A nanobody against an S1 motif domain-containing protein

A phenylalanine projects from a strand in the middle of this binding site, with valines and other aromatic residues nearby and an acidic loop farther along the chain. The site belongs to an S1 motif domain-containing protein from a marine sediment metagenome, and the binder was a nanobody. All structures and outcomes described here were computed, and none came from a binding experiment.

Target sequence: MIFPYTVGSAVEVKIASVSKNRTSLVIVCNHATATLYIRFSKGVAIANGFPIYSYGFVGLKIPEDDPTTDVWAISDTVGTQVRVYEGYGKEEQ

Starting nanobody: DVQLVESGGGLVQAGGSLRLSCAASGFTLEYSSMYWGRQAPGKGREWVSGIASSHDIRAYASSVKGRFTISRDNAKNTLYLQMNNLKPEDTALYYCARYVLKKGYPHPIHYWGQGTQVTVSS

In silico complex, binder last:
Amino acid sequence: MIFPYTVGSAVEVKIASVSKNRTSLVIVCNHATATLYIRFSKGVAIANGFPIYSYGFVGLKIPEDDPTTDVWAISDTVGTQVRVYEGYGKEEQ
Amino acid sequence: DVQLVESGGGLVQAGGSLRLSCAASGFTLEYSSMYWGRQAPGKGREWVSGIASSHDIRAYASSVKGRFTISRDNAKNTLYLQMNNLKPEDTALYYCARYVLKKGYPHPIHYWGQGTQVTVSS
Repeated sequence: MIFPYTVGSAVEVKIASVSKNRTSLVIVCNHATATLYIRFSKGVAIANGFPIYSYGFVGLKIPEDDPTTDVWAISDTVGTQVRVYEGYGKEEQ
Repeated sequence: DVQLVESGGGLVQAGGSLRLSCAASGFTLEYSSMYWGRQAPGKGREWVSGIASSHDIRAYASSVKGRFTISRDNAKNTLYLQMNNLKPEDTALYYCARYVLKKGYPHPIHYWGQGTQVTVSS
């Protein structure tokens, strides 16, 4: 499943909610010049966030990662388009 | 333990090509998102390219798009960067990297290799 978000520079946006059945999560910064900053709990700021550079991404997949987590985002650029890819499938252990 | 070992760097003339390899151990590359970064002398680290573990997503920095191709061979647990039409500004130490988000951690854990030197002469 693919979900679009618009993320600005003033207020953080929750771009993924906790889901225990999610097996993969990919977050794409779909903007020509912006840097998107993410955190896996509320309270993201440019100073504490994990950077996703222009047209870059962060990808999480079981068993190596925890793709079930919340994700909060803020951008250095107003109107930053974000694509969130959520995968649901057989759990691997 | 997690280990990333880069190879394939060297000296090449402008317009030339190189293929970098990153041999991974201690984790399954197929289930991990992987990245190439580079660091030129006297400069900070620059993100170059990434390949996602799902959804067939590949991404490139604007400075390399159309010239570099990221790929992987899951059977060999190895990441690749094909670099074509190399320019002097591509001269840098190239490293592969991986981020892991463990349950209960607020930030990803970062792993990267020692790097392989690429030098492009004019």

Numbering is sequential along each chain and follows no antibody scheme. In the starting model, that phenylalanine, target Phe57, lay against the nanobody's CDR2. CDR1 met target Gly59 and Pro63, while CDR3 reached target Phe40, Phe50 and the acidic stretch from Glu64 to Asp66. A script made each substitution in the baseline, meaning the best design up to that point.

The first variant changed Ala52 to Tyr in CDR2, where the alanine's methyl group rested on target Val26 and Phe57. Predicted affinity was far lower, and the starting design remained the baseline. The nanobody could no longer be placed reliably, so there were no new contacts to read. A phenol ring probably needed more room than the target's strands left there.

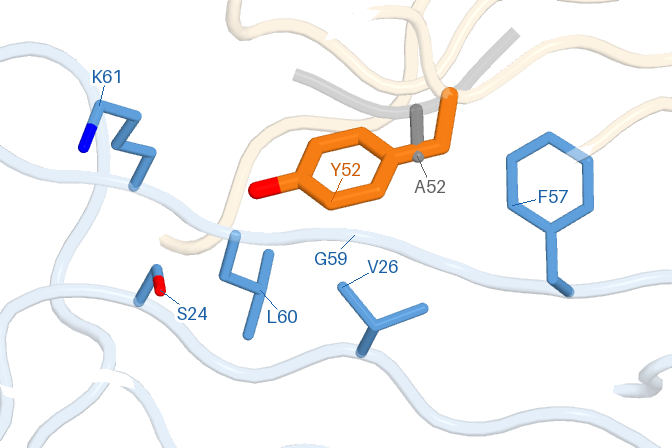
Binder Ala52 to Tyr, with the old side chain gray, the new one orange and target residues, including Val26 and Phe57, blue. Each close-up shows one of several predicted models, with close polar atoms joined by dashes; only those that persist from model to model count as bonds in the text.

Ser54 to Gly removed a CDR2 side chain that only grazed target Ser24, Val26 and Lys61. The substitution was predicted to be strongly deleterious, and it gave no trustworthy binding mode. Such faint contacts hardly explain so large a loss, although glycine's backbone freedom may have loosened the loop.

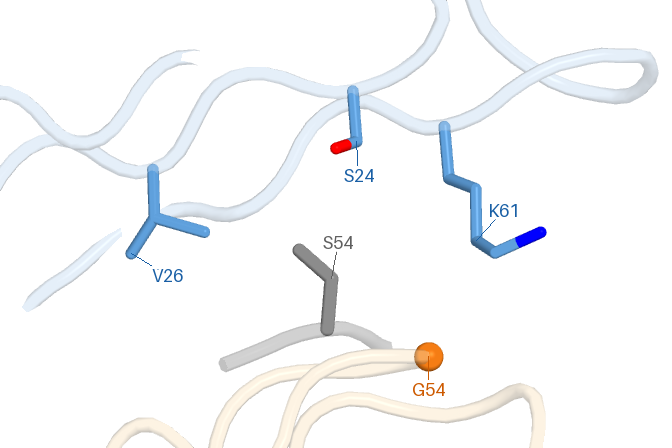
Binder Ser54 to Gly, beside target Ser24, Val26 and Lys61.

In CDR1, Tyr31 to Phe took the hydroxyl off a ring that lay against target Pro63. Predicted affinity was essentially unchanged, and the tyrosine stayed. The phenylalanine made only glancing contact with target Lys61, Glu64, Asp65 and Glu92, suggesting that neither the hydroxyl nor the exact seating of the ring mattered much.

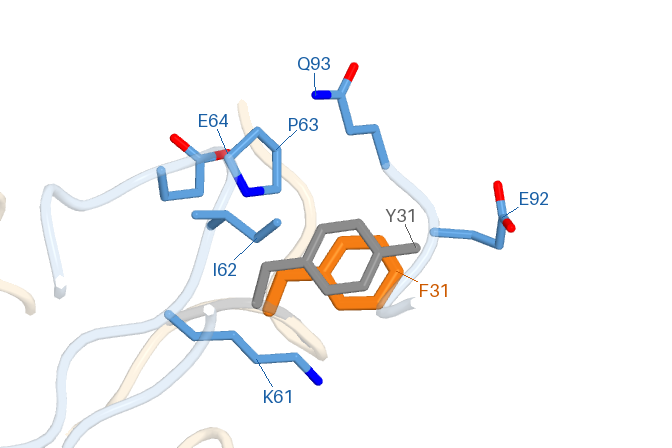
Binder Tyr31 to Phe, with target residues including Lys61, Pro63, Glu64 and Glu92.

Ala52 to Gly deleted the methyl group that touched target Val26 and Phe57. This variant was inferior to the baseline by the score, and its position on the target was uncertain. With both a larger and a smaller residue disfavored, alanine seemed to fit a tight space, perhaps also steadying the backbone in a way glycine could not.

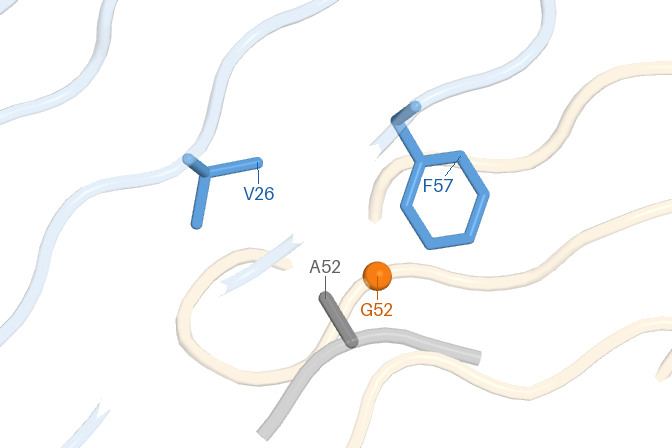
Binder Ala52 to Gly, facing target Val26 and Phe57.

His55 to Phe replaced a CDR2 imidazole that hydrogen-bonded to target Ser24 and leaned on Tyr85. The modelled interface improved, and this variant became the baseline. The phenyl ring gave up the hydrogen bond but lay against target Val26, Tyr85 and Glu86. Covering this largely nonpolar patch was probably worth more than a polar contact for which water could compete.

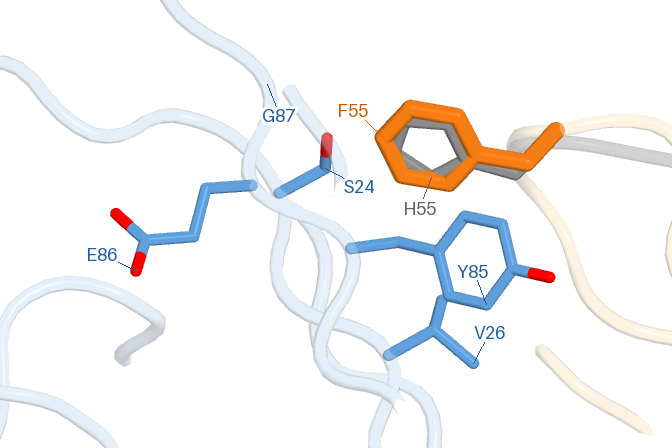
Binder His55 to Phe, among target Ser24, Val26, Tyr85, Glu86 and Gly87.

In CDR3, Pro108 to Leu altered a residue that, in this baseline, touched target Phe50. Predicted affinity was higher, so Leu108 was carried forward alongside Phe55. The leucine reached target Phe40, Phe50 and Val58, and its longer, branched side chain likely filled that hydrophobic cluster more fully. Elsewhere, binder Thr28 gained a backbone hydrogen bond to target Glu64 and binder Tyr31 settled against target Pro63, while framework Trp47 lost contact with target Tyr55.

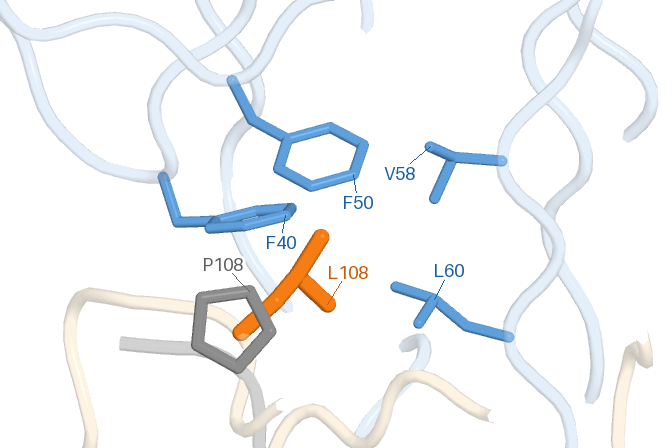
Binder Pro108 to Leu, with target Phe40, Phe50, Val58 and Leu60.

Thr28 to Pro changed the CDR1 residue whose backbone had just formed that bond to target Glu64. The modelled interface deteriorated, and threonine was retained. Proline, which has no amide hydrogen to donate, merely rested against Glu64. Binder Tyr35 also lost its hydrogen bond and packing with target Phe57, and binder Tyr99 traded contact with target Phe50 for a hydrogen bond to the Gly59 backbone. The cost may therefore have arisen away from the proline itself.

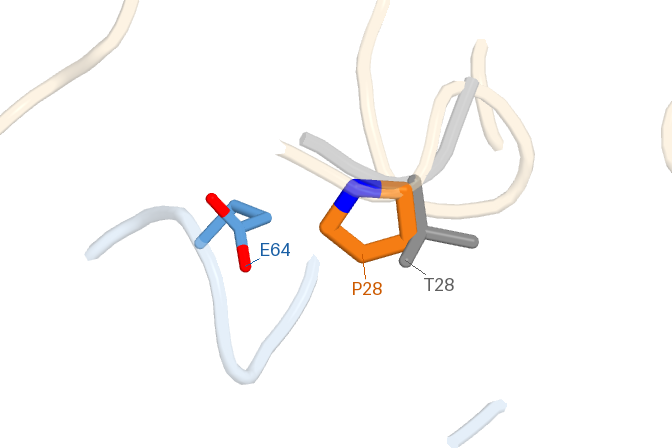
Binder Thr28 to Pro, next to target Glu64.

One residue earlier, Phe27 to Met exchanged a ring that only brushed target Glu64 for a flexible chain. This was predicted to be neutral and was not adopted. Methionine found no consistent partner on the target, as would be expected of a position contributing little to the interface.

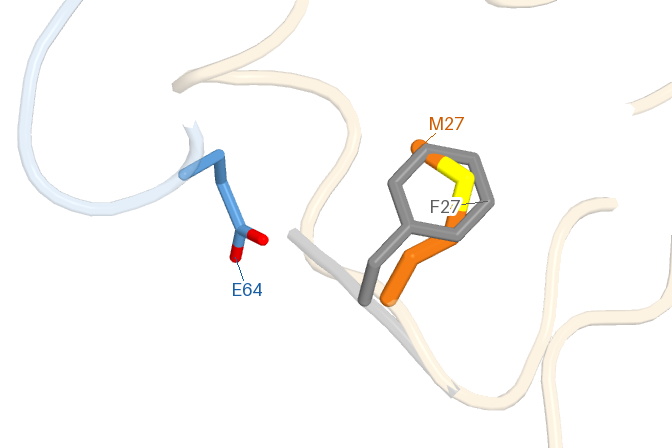
Binder Phe27 to Met, shown with target Glu64.

Leu108 to Asn put a polar side chain of similar size where leucine met target Phe40, Phe50 and Val58. Predicted affinity fell below the baseline's. Asparagine kept only the Phe50 contact, and its CDR3 neighbors shifted. Binder Leu101 gained target Phe50 and Val58 but lost Thr69 and its backbone bond with Asp66, while binder Lys103 moved from target Asp66 to Phe40. An amide is costly to strip of water, and this cluster presumably offered it little in return.

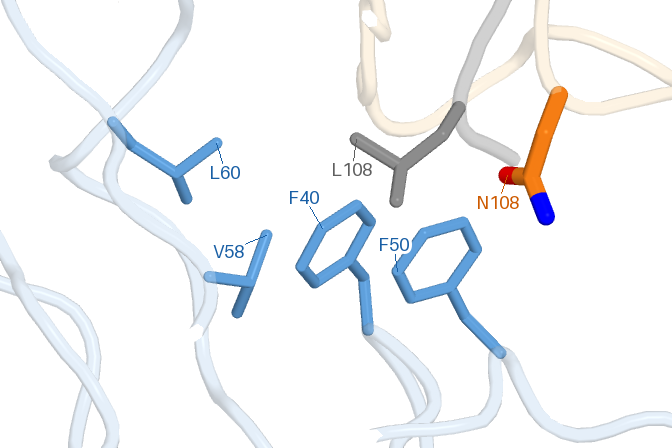
Binder Leu108 to Asn, with target Phe40, Phe50, Val58 and Leu60.

Tyr35 to Phe concerned a CDR1 residue that both lay against target Phe57 and hydrogen-bonded to its backbone. The substitution was predicted to be deleterious. The ring still touched Phe57, but the hydrogen bond was gone, which pointed fairly directly to the hydroxyl. Backbone groups at an interface need polar partners, and phenylalanine could not provide one.

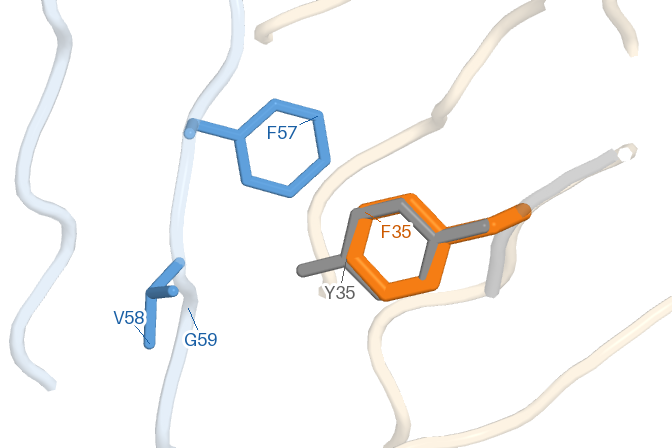
Binder Tyr35 to Phe, alongside target Phe57, Val58 and Gly59.

Ser32 to Tyr enlarged a CDR1 residue that had only marginal contact with target Glu64. By the score, the variant was inferior. The tyrosine did pack against Glu64, but binder Thr28 lost its backbone bond to that residue, and binder Tyr31 and Ser53 came away from target Pro63 and Lys61, respectively. The extra bulk appeared to displace more than it added.

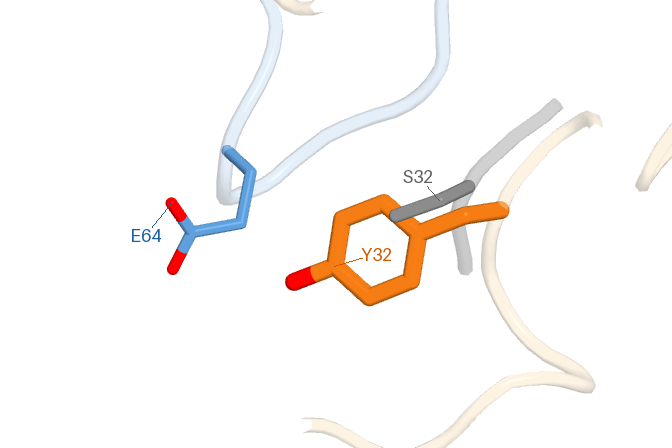
Binder Ser32 to Tyr, near target Glu64.

Back in CDR2, Ala59 to Ile replaced the other alanine resting on target Phe57. The modelled interface deteriorated sharply. Isoleucine touched target Val28 and Tyr55 as well as Phe57, and binder Val100 picked up target Asp65, so the contacts alone did not explain the loss. A bulky β-branched residue may have been strained in a space suited to a methyl group.

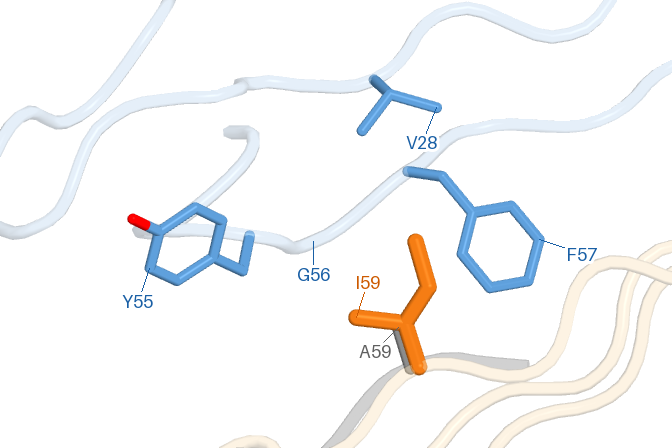
Binder Ala59 to Ile, among target Val28, Tyr55, Gly56 and Phe57.

Phe55 to Tyr added a hydroxyl to the binder ring that now contacted target Val26, Tyr85, Glu86 and Glu92. Predicted affinity was lower, and phenylalanine stayed. Tyrosine held on to Val26 and Tyr85 but lost both glutamates. Taken with the original histidine, this suggested that the patch preferred a ring without polar atoms.

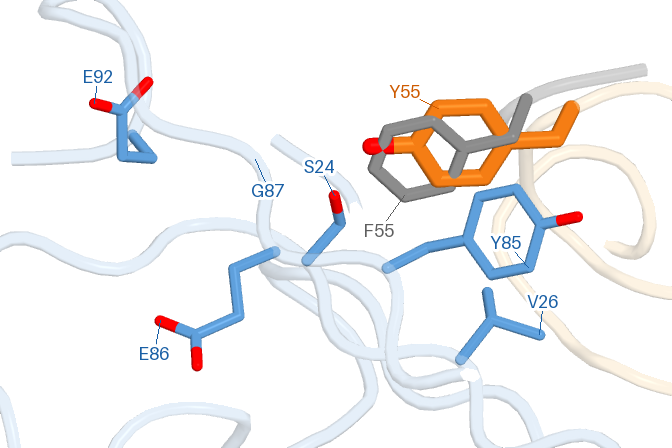
Binder Phe55 to Tyr, with target residues including Val26, Tyr85, Glu86 and Glu92.

Tyr35 to Asp removed both the ring that lay on target Phe57 and the hydroxyl that bonded to its backbone. This was predicted to be deleterious. Aspartate made no lasting contact with the target, and a new contact between binder Val100 and target Asp65 did not compensate. Polarity alone was apparently insufficient, since the hydrogen-bonding group also had to reach the strand.

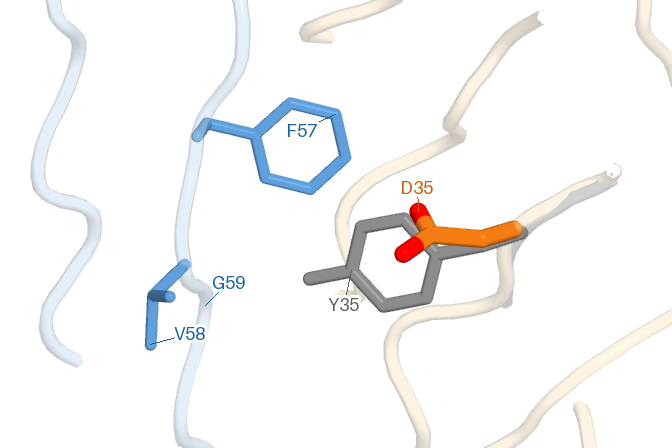
Binder Tyr35 to Asp, shown with target Phe57, Val58 and Gly59.

Tyr105 to Glu introduced a charge at a CDR3 position that had no regular contact with the target. The variant was superior by the score and became the baseline. Glutamate itself only skimmed target Phe40, but binder Pro106 gained a backbone-to-backbone hydrogen bond with that residue, and binder His107 both hydrogen-bonded to and packed against target Arg39. The benefit was probably indirect, with the loop settling so that these neighbors could engage.

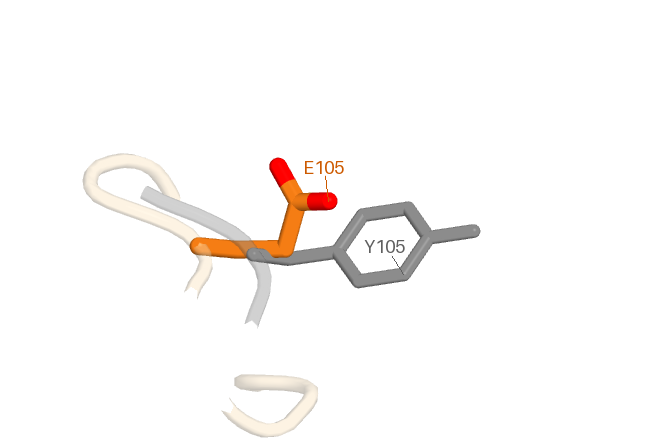
Binder Tyr105 to Glu, with no target residue near enough to be drawn.

Thr28 to Pro was then tried on this baseline, where the threonine backbone still bonded to target Glu64. Predicted affinity hardly moved, and threonine was kept. Proline again replaced the hydrogen bond with simple packing on Glu64, but this time no other contacts were lost. That supported the idea that its earlier penalty came from the disturbance around binder Tyr35 and Tyr99.

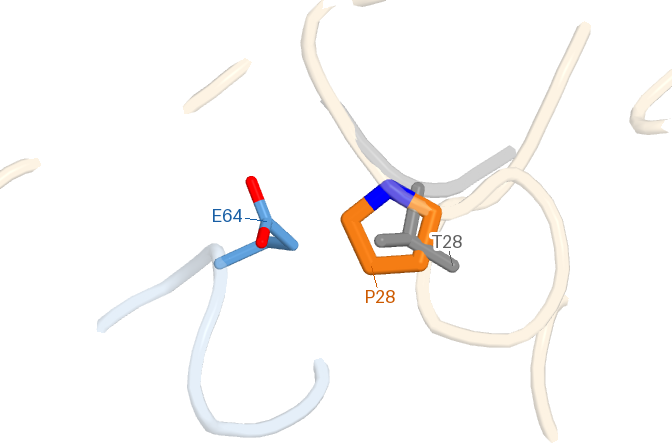
Binder Thr28 to Pro, beside target Glu64.

Ser32 to Arg placed a long, positive side chain where serine lightly touched target Glu64. The modelled interface deteriorated, leaving the baseline unchanged. Arginine packed against Glu64 and formed salt bridges with it and target Asp65, yet binder Thr28, Tyr31 and Ser53 lost the same contacts as they had with tyrosine here. Two chemically different large residues had caused the same disruption, so size was the likely problem.

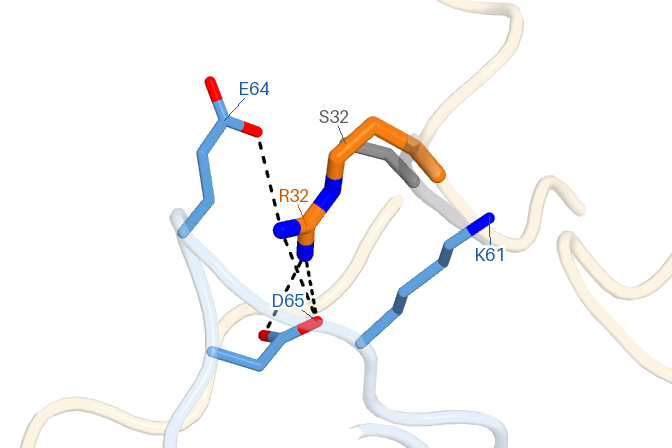
Binder Ser32 to Arg, with target Lys61, Glu64 and Asp65.

The best design overall carried His55 to Phe, Pro108 to Leu and Tyr105 to Glu. Its predicted affinity was far higher than that of the starting nanobody, and its interface was modelled with confidence.

Final nanobody: DVQLVESGGGLVQAGGSLRLSCAASGFTLEYSSMYWGRQAPGKGREWVSGIASSFDIRAYASSVKGRFTISRDNAKNTLYLQMNNLKPEDTALYYCARYVLKKGEPHLIHYWGQGTQVTVSS

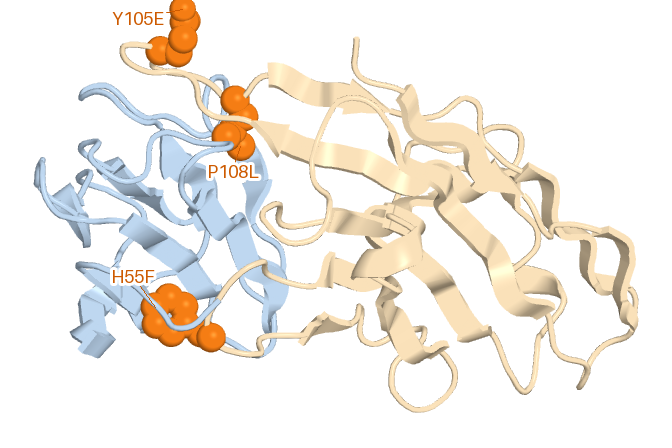
The whole final complex, with the target pale blue, the binder pale orange and the side chains that differ from the start as orange spheres.

The predictions favored a binder that fitted closely around target Phe57 and covered two hydrophobic patches. At the center, that meant alanines at binder positions 52 and 59, serine rather than glycine at 54, and Tyr35 with its hydroxyl reaching the target backbone. The patch at target Val26 and Tyr85 was best served by phenylalanine at binder position 55, and the cluster of target Phe40, Phe50 and Val58 by leucine at 108. Glutamate at binder position 105 was preferred to tyrosine, apparently because it helped CDR3 meet target Arg39 and Phe40. Binder Arg98 and Leu101 held the acidic loop through a salt bridge and backbone hydrogen bonds, respectively, though neither was varied.

The changes the predictions disfavored were added bulk at binder positions 32, 52 and 59, glycine at 52 or 54, polar groups at 55 and 108, and loss of the tyrosine at 35. Substitutions at 27, 28 and 31 brought no gain. In these models, extra contacts, even salt bridges to the acidic loop, did not pay when they came at the expense of the existing fit.